# An antibody Fv against heat-shock protein 101, change by change

The starting design was an antibody Fv seated against a helix and neighbouring loops of heat-shock protein 101 from the Terrabacteria group. All structures and outcomes described here came from prediction rather than measurement.

Target, possibly a single domain of the protein: MKCFSDPYLTLSFINTKLRDQYASLDVLCEDLNLNKEEVLKQLKTIDYIYDETKNAFVYRQMHSF

Starting design: VH: EVQLVQSGAEVKKPGASVKVSCKASGYNIIYFDLHWVRQAPGQGLEWIGYIRPFPGDPTYRRKFQGRVTMTADTSTSTVYMELSSLRSEDTAVYYCARGLGNYDREVVFAYWGQGTLVTVSS VL: DVQVTQSPSSLSASVGDRVTITCRSSQSLVDVSGINYLSWYLHKPGKAPQLLIYEASTRASGVPDRFSGSGSGTDFTLTISSLQPEDFATYYCQQYYSVPYTFGQGTKVEIK

Modelled complex:
Amino acid sequence: MKCFSDPYLTLSFINTKLRDQYASLDVLCEDLNLNKEEVLKQLKTIDYIYDETKNAFVYRQMHSF
Amino acid sequence: EVQLVQSGAEVKKPGASVKVSCKASGYNIIYFDLHWVRQAPGQGLEWIGYIRPFPGDPTYRRKFQGRVTMTADTSTSTVYMELSSLRSEDTAVYYCARGLGNYDREVVFAYWGQGTLVTVSS
Amino acid sequence: DVQVTQSPSSLSASVGDRVTITCRSSQSLVDVSGINYLSWYLHKPGKAPQLLIYEASTRASGVPDRFSGSGSGTDFTLTISSLQPEDFATYYCQQYYSVPYTFGQGTKVEIK
């Protein structure tokens, strides 16, 4: 499958799948035939990055000094 | 203001099906999951599942798998839950609920429909 | 499946009393970031449930200060510091750590 054209729909879809069905982004992308690099690139345009500890895309401003 | 308005009470016979609607206003439903929760008489709250209104991707609690179908009509901002092969123990108030957030706190139910009583009696 | 169990199942109290309700989870609800995936709801017959607390201790918008939540991991507490007439209801905890999202059996708070 491909990312949605709206990055916020991709965000919501991916984070819900990571929450409920997949232990990692890699497993999600393999199972759904998504290009991981395309997912990362699209969500970065709205300032979301993958946090491996949370197994979720989080807003980039979560980083502090 | 977020509002969830459900269809009216239903009386059904065992073996029939029921379809409950939940019309959303005050937000765009394509960005949020909509959950269904029920309460049978004298019982606690029971989570049934949720649907992502776009692309219409549901997740069901295993005990309801095969009997529940959730669908969405984004043009009318309405979500439906259909429960088939009804039994007397399916008598309950059915609620739709939306989480506080759309990627986190999605299961922190801040917004609820008014509830729909479904009575299954022989 | 993660189960949550409330204690007591019911209690009788007077207006002004301090009320404490506990919720125990069969598995830890805290993630590596320290967030506890537990919420508390108030429910009155004929009305929709009302969110009170999420993330174990965060009050939802519009919820009075007399409601507070505490605990982490497997043991959680809802406290009503001074019970008001509108607080006579059934209270539910809910875990939202993992599917299926389960509720406690409820604690009915009744007028003494």

Residues were numbered sequentially along each chain. At one end of the helix, heavy-chain Ile30, Tyr31, Phe54 and Pro55 covered target Phe4, Tyr8 and Leu9. Along its middle, heavy-chain Arg52 lay over target Ser12, Phe13 and Thr16, while heavy-chain Asp57 paired with target Lys17. At the far end, heavy-chain Asp33 and Glu106 formed salt bridges with target Arg19, and light-chain Tyr101 hydrogen-bonded to target Arg19 and Asp20.

Each design was made from the best design so far and compared with it. Changes were carried forward only where stated.

## Light-chain Ser33Gly + Tyr101Arg

In this model, light-chain Ser33Gly + Tyr101Arg appeared to leave the antibody worse at binding. Ser33 had only grazed target Lys54, whereas Tyr101, in CDR-L3, had hydrogen-bonded to target Arg19 and Asp20. A positive charge beside Arg19 may have been unwelcome, but the complex could not be placed reliably, and the two changes were not separated.

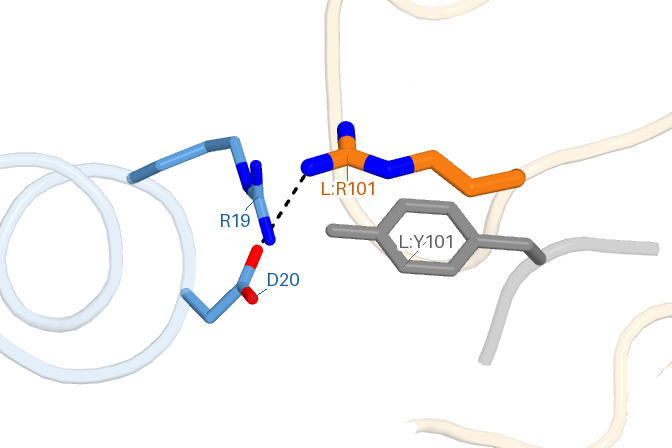
Light-chain Tyr101Arg beside target Arg19 and Asp20, with the old side chain gray, the new one orange and target residues blue. Throughout, dashed lines are the polar contacts of just the one model drawn; a bond that most other predictions lack is treated as absent in the text.

## Heavy-chain Phe54Tyr + Glu106Gly

From what the model said, heavy-chain Phe54Tyr + Glu106Gly likely enhanced binding greatly, and both changes were carried forward. Tyr54, in CDR-H2, kept the ring packing against target Phe4 and Leu9. In CDR-H3, Gly106 only brushed target Arg19, where glutamate had made a salt bridge. Arg19 also lost its bridge to heavy-chain Asp33 but gained a hydrogen bond to the backbone of heavy-chain Tyr103. Glycine may have let the loop settle differently.

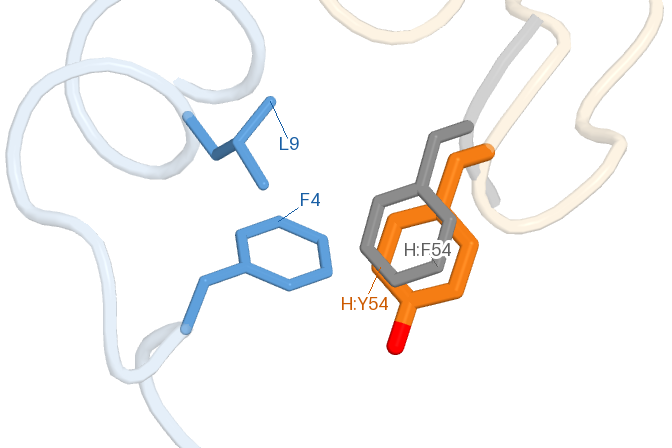
Heavy-chain Phe54Tyr beside target Phe4 and Leu9.

## Heavy-chain Arg52Leu + Pro55Lys

With heavy-chain Arg52Leu + Pro55Lys, the antibody was predicted to hold the target less firmly. In CDR-H2, Leu52 packed against target Phe13 and Thr16 but gave up arginine's hydrogen bonds to Ser12 and Thr16. Lys55 kept proline's contact with target Phe4 and lost that with Phe13. Gains elsewhere, including salt bridges to target Arg19 and Lys54, apparently did not compensate.

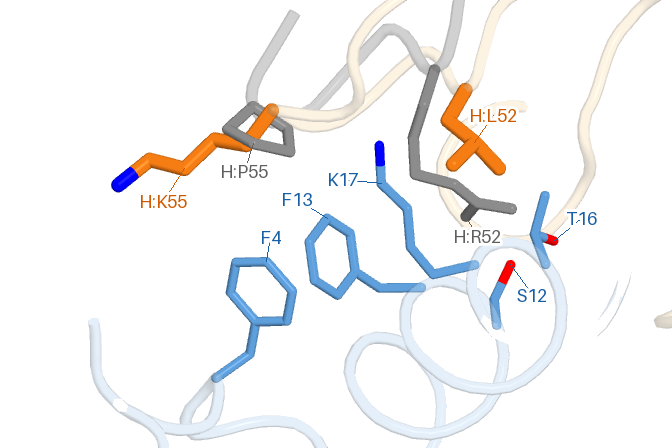
Heavy-chain Arg52Leu + Pro55Lys with target Phe4, Ser12, Phe13, Thr16 and Lys17.

## Light-chain Tyr101Asn

Set against the best design so far, light-chain Tyr101Asn was far inferior in computed binding. No dependable pose emerged. Asparagine can form hydrogen bonds, but it was probably too short to reach target Arg19 and Asp20 as tyrosine had.

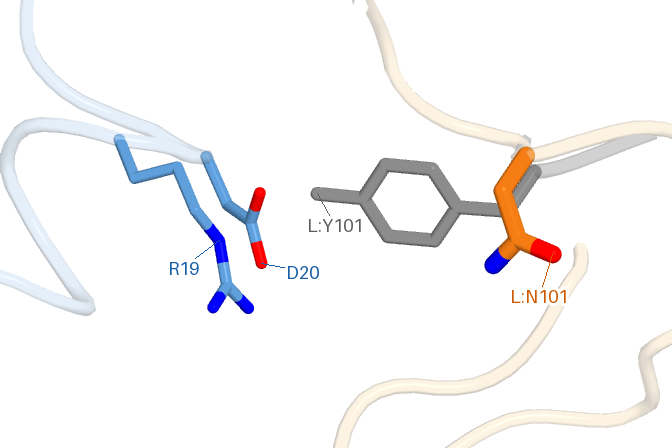
Light-chain Tyr101Asn laid onto the earlier design's pose, with target Arg19 and Asp20.

## Heavy-chain Tyr54Ile + light-chain Tyr101Leu

With heavy-chain Tyr54Ile + light-chain Tyr101Leu applied, predicted binding was sharply reduced. One change removed the ring lying against target Phe4 and Leu9, and the other removed the hydroxyl near target Arg19 and Asp20. The new contacts were too uncertain to read, and either loss could have mattered.

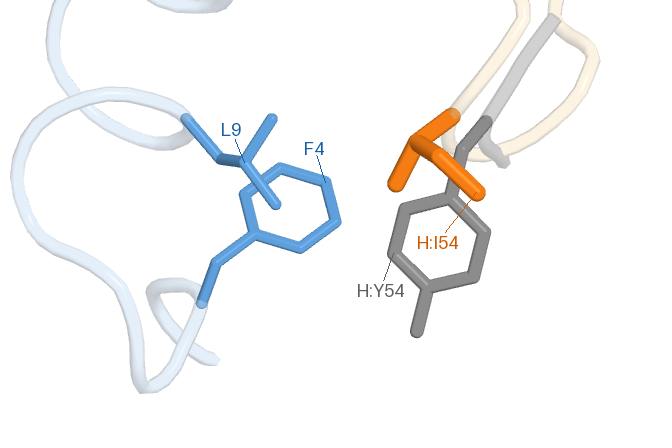
Heavy-chain Tyr54Ile beside target Phe4 and Leu9.

## Heavy-chain Arg52Lys + light-chain Tyr101Asp

Heavy-chain Arg52Lys + light-chain Tyr101Asp produced much looser modelled binding than the best design so far. Lysine kept the charge but lacked the guanidinium group suited to bonding with target Ser12 and Thr16. Aspartate replaced tyrosine with a short acid that target Asp20 might have repelled. Without a trustworthy pose, both explanations remained conjecture.

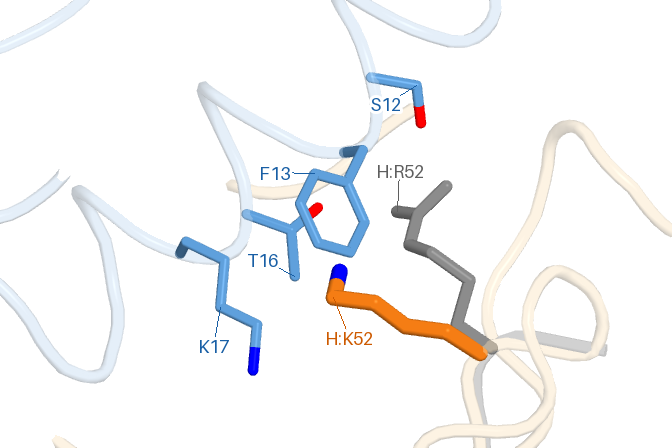
Heavy-chain Arg52Lys laid onto the earlier design's pose, with target Ser12, Phe13, Thr16 and Lys17.

## Heavy-chain Ile30Tyr + light-chain Tyr101His

In this model, heavy-chain Ile30Tyr + light-chain Tyr101His appeared to leave the antibody far worse at binding. Its placement became uncertain. Ile30, in CDR-H1, had rested on target Leu9, where tyrosine may have been too bulky. Histidine, though aromatic and polar, may have lacked tyrosine's reach toward target Arg19 and Asp20.

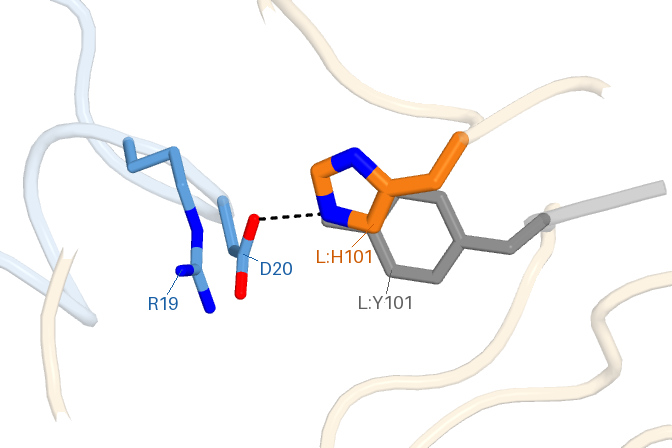
Light-chain Tyr101His beside target Arg19 and Asp20.

## Heavy-chain Tyr31Trp + light-chain Val99Ala

According to the model, heavy-chain Tyr31Trp + light-chain Val99Ala likely diminished binding severely. Tyr31, in CDR-H1, had hydrogen-bonded to target Asp6 and packed against Leu9, while Val99, in CDR-L3, had touched target Asp20. Tryptophan added bulk without the hydroxyl and alanine offered less packing surface, but there was no reliable structure to suggest which mattered.

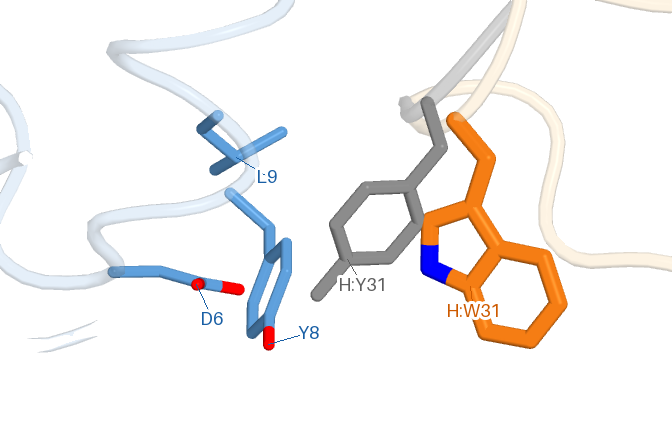
Heavy-chain Tyr31Trp laid onto the earlier design's pose, with target Asp6, Tyr8 and Leu9.

## Heavy-chain Arg52Leu + Gly106Arg

With heavy-chain Arg52Leu + Gly106Arg, the antibody was predicted to hold the target more firmly, and both changes were kept. Leu52 again traded hydrogen bonds for nonpolar contact with target Phe13 and Thr16. Arg106 made no lasting target contact where glycine had brushed Arg19. Target Arg19 regained heavy-chain Asp33 and met heavy-chain Val107, while heavy-chain Tyr103 lost its bond to Arg19 and its packing against target Asn15.

The contacts did not clearly explain the gain. Because Leu52 had also appeared in a poorer design, its partner change probably made the difference.

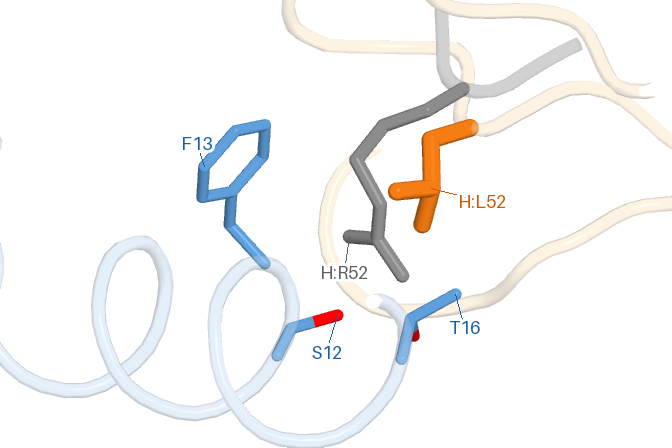
Heavy-chain Arg52Leu beside target Ser12, Phe13 and Thr16.

## Heavy-chain Tyr54Phe

Set against the best design so far, heavy-chain Tyr54Phe was indistinguishable in predicted binding, so Tyr54 stayed. Both rings packed against target Phe4 and Leu9. The hydroxyl seemed dispensable, hinting that Glu106Gly had driven the earlier large gain, although the surrounding sequence now differed.

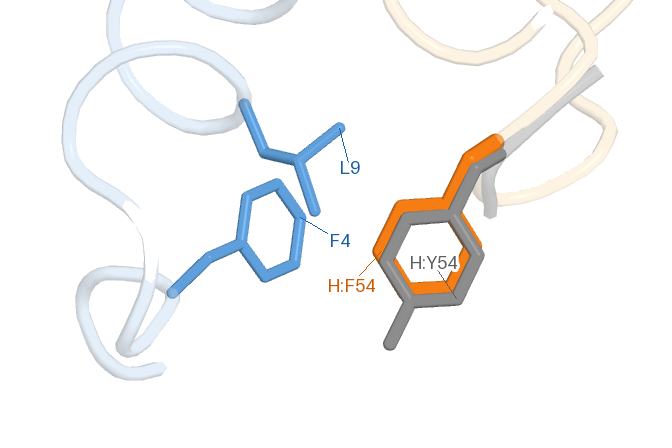
Heavy-chain Tyr54Phe beside target Phe4 and Leu9.

## Heavy-chain Tyr103Ser + light-chain Val32Ser

With heavy-chain Tyr103Ser + light-chain Val32Ser applied, binding was expected to be maintained, and neither change was adopted. In CDR-H3, Ser103 lost the ring's contacts with target Tyr8 and Ser12 but still touched Leu11 and kept the backbone hydrogen bond to Asn15. In CDR-L1, Ser32 only skimmed target Thr53, against which valine had packed. The lost packing apparently contributed little.

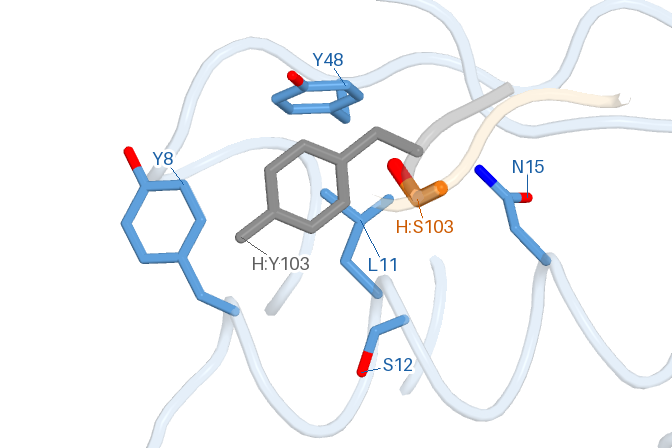
Heavy-chain Tyr103Ser with target Tyr8, Leu11, Ser12, Asn15 and Tyr48.

## Heavy-chain Asp33Gly

Heavy-chain Asp33Gly produced modelled binding about equivalent to that of the best design so far, and Asp33 stayed. Glycine removed the CDR-H1 salt bridge to target Arg19 and made no stable contact in its place. Such a bridge can be worth little when the attraction only repays the cost of stripping water from both charges.

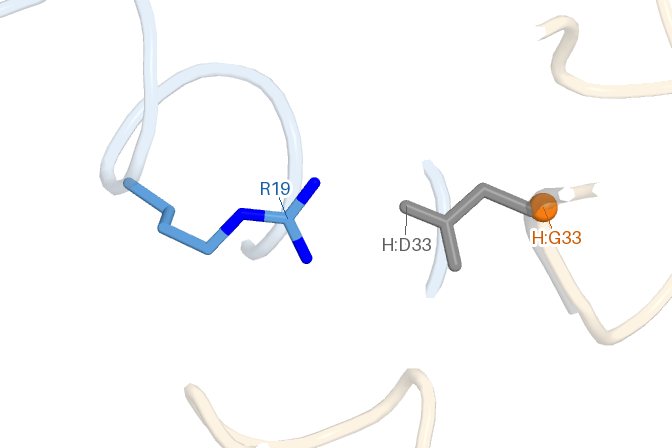
Heavy-chain Asp33Gly beside target Arg19.

## Heavy-chain Asp104Lys

In this model, heavy-chain Asp104Lys appeared to leave the antibody better at binding, and it was carried forward. Asp104, in CDR-H3, had made no consistent target contact, whereas lysine packed against target Arg19. Neighbouring heavy-chain Tyr103 left target Leu11, packed against Asn15 and Arg19, and recovered its backbone hydrogen bond to Arg19. Since lysine and arginine are both positive, the benefit more plausibly came from lysine's long aliphatic stem or a reseated loop than from charge.

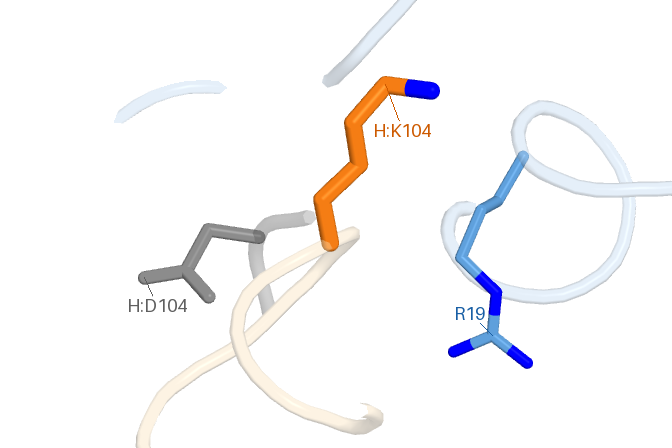
Heavy-chain Asp104Lys beside target Arg19, with the old binder laid onto the new pose.

## Heavy-chain Tyr31Leu + Pro55Met

From what the model said, heavy-chain Tyr31Leu + Pro55Met likely diminished binding greatly. Tyr31 had covered target Asp6, Tyr8 and Leu9, and leucine could not reproduce its hydrogen bond to Asp6. Pro55 had rested on target Phe13 and may have stiffened CDR-H2. The variant had no convincing pose, and neither change could be blamed alone.

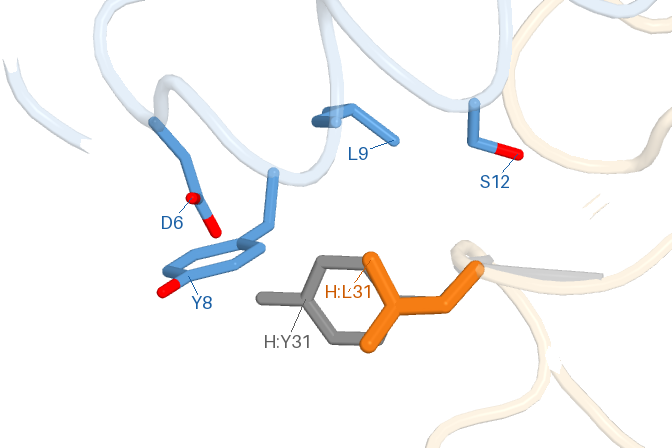
Heavy-chain Tyr31Leu laid onto the earlier design's pose, with target Asp6, Tyr8, Leu9 and Ser12.

## Light-chain Tyr101Leu

With light-chain Tyr101Leu, the antibody was predicted to hold the target less firmly. Leucine lost the hydrogen bonds to target Arg19 and Asp20 and found no lasting contact of its own. Heavy-chain Lys104 and Val107 also lost their packing against Arg19, suggesting that the tyrosine had helped position that side chain for CDR-H3.

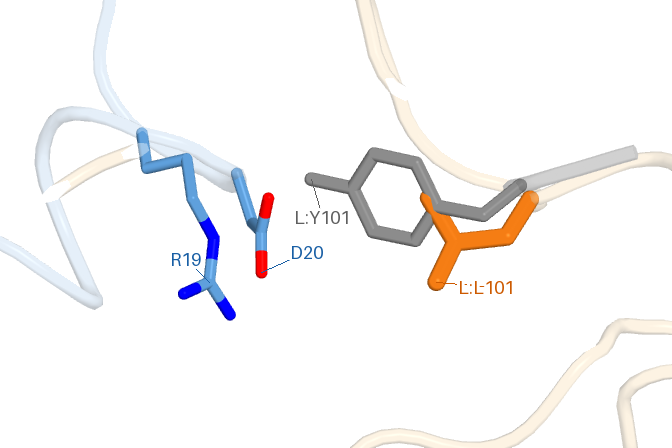
Light-chain Tyr101Leu beside target Arg19 and Asp20.

## Heavy-chain Arg106Pro + Val107Gly

Heavy-chain Arg106Pro + Val107Gly was far inferior in computed binding to the best design so far. In that parent, Arg106 hydrogen-bonded to target Ser12 and Val107 packed against target Arg19. Removing both side chains and placing a rigid proline beside a flexible glycine may have reshaped CDR-H3, though the pose was too uncertain to confirm it.

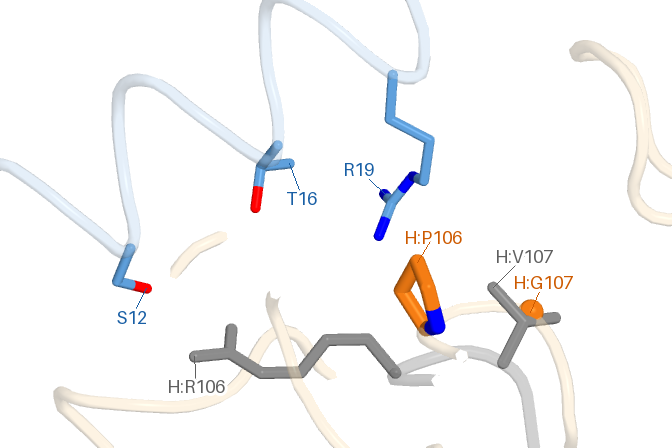
Heavy-chain Arg106Pro + Val107Gly with target Ser12, Thr16 and Arg19.

## Heavy-chain Tyr54Phe with Lys104 in place

With heavy-chain Tyr54Phe applied to the Lys104 design, predicted binding was maintained, and Tyr54 again stayed. Either ring covered target Phe4 and Leu9, reinforcing the view that the hydroxyl added little.

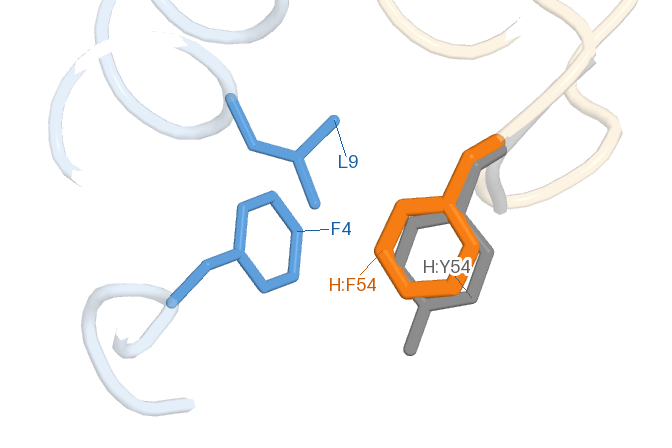
Heavy-chain Tyr54Phe beside target Phe4 and Leu9.

## The best design and what the target favored

The best design overall carried heavy-chain Arg52Leu + Phe54Tyr + Asp104Lys + Glu106Arg, with the light chain unchanged. Its interface was modelled with confidence, and its predicted binding ranked far above that of the start.

Its sequence: VH: EVQLVQSGAEVKKPGASVKVSCKASGYNIIYFDLHWVRQAPGQGLEWIGYILPYPGDPTYRRKFQGRVTMTADTSTSTVYMELSSLRSEDTAVYYCARGLGNYKRRVVFAYWGQGTLVTVSS VL: DVQVTQSPSSLSASVGDRVTITCRSSQSLVDVSGINYLSWYLHKPGKAPQLLIYEASTRASGVPDRFSGSGSGTDFTLTISSLQPEDFATYYCQQYYSVPYTFGQGTKVEIK

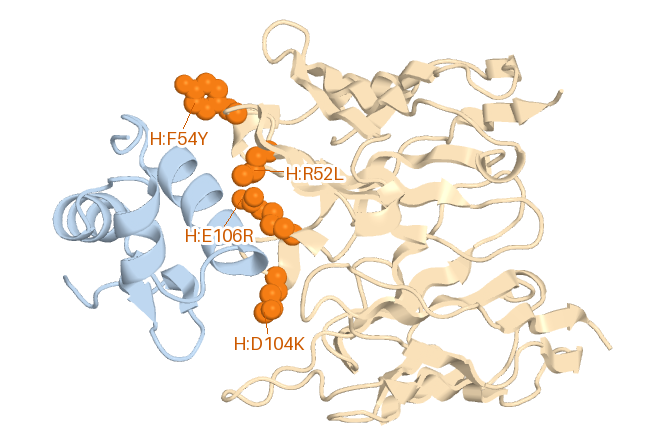
The whole final complex, with the target pale blue, the binder pale orange and side chains that differ from the start as orange spheres.

The predictions most clearly favored tyrosine at light-chain position 101, where a long aromatic side chain with a hydroxyl reached target Arg19 and Asp20. Every design that replaced it fared worse, including those with asparagine or leucine as the only change. Around target Arg19, they favored packing from heavy-chain Lys104 and Val107 and a backbone hydrogen bond over a cluster of acids. The better designs shed heavy-chain Glu106 and Asp104, and heavy-chain Asp33 was dispensable.

On the nonpolar patch formed by target Phe4, Leu9 and Phe13, the predictions accepted either phenylalanine or tyrosine at heavy-chain position 54, and favored heavy-chain Leu52 when it came with Arg106. They also supported keeping heavy-chain Ile30, Tyr31, Pro55 and Val107 and light-chain Val99, although that evidence came only from paired changes. Overall, they favored covering this helix with rings, aliphatic side chains and well-placed hydroxyls, and argued against a proline-glycine pair at heavy-chain positions 106 and 107 or placing acids in CDR-H3 simply because a target arginine lay nearby.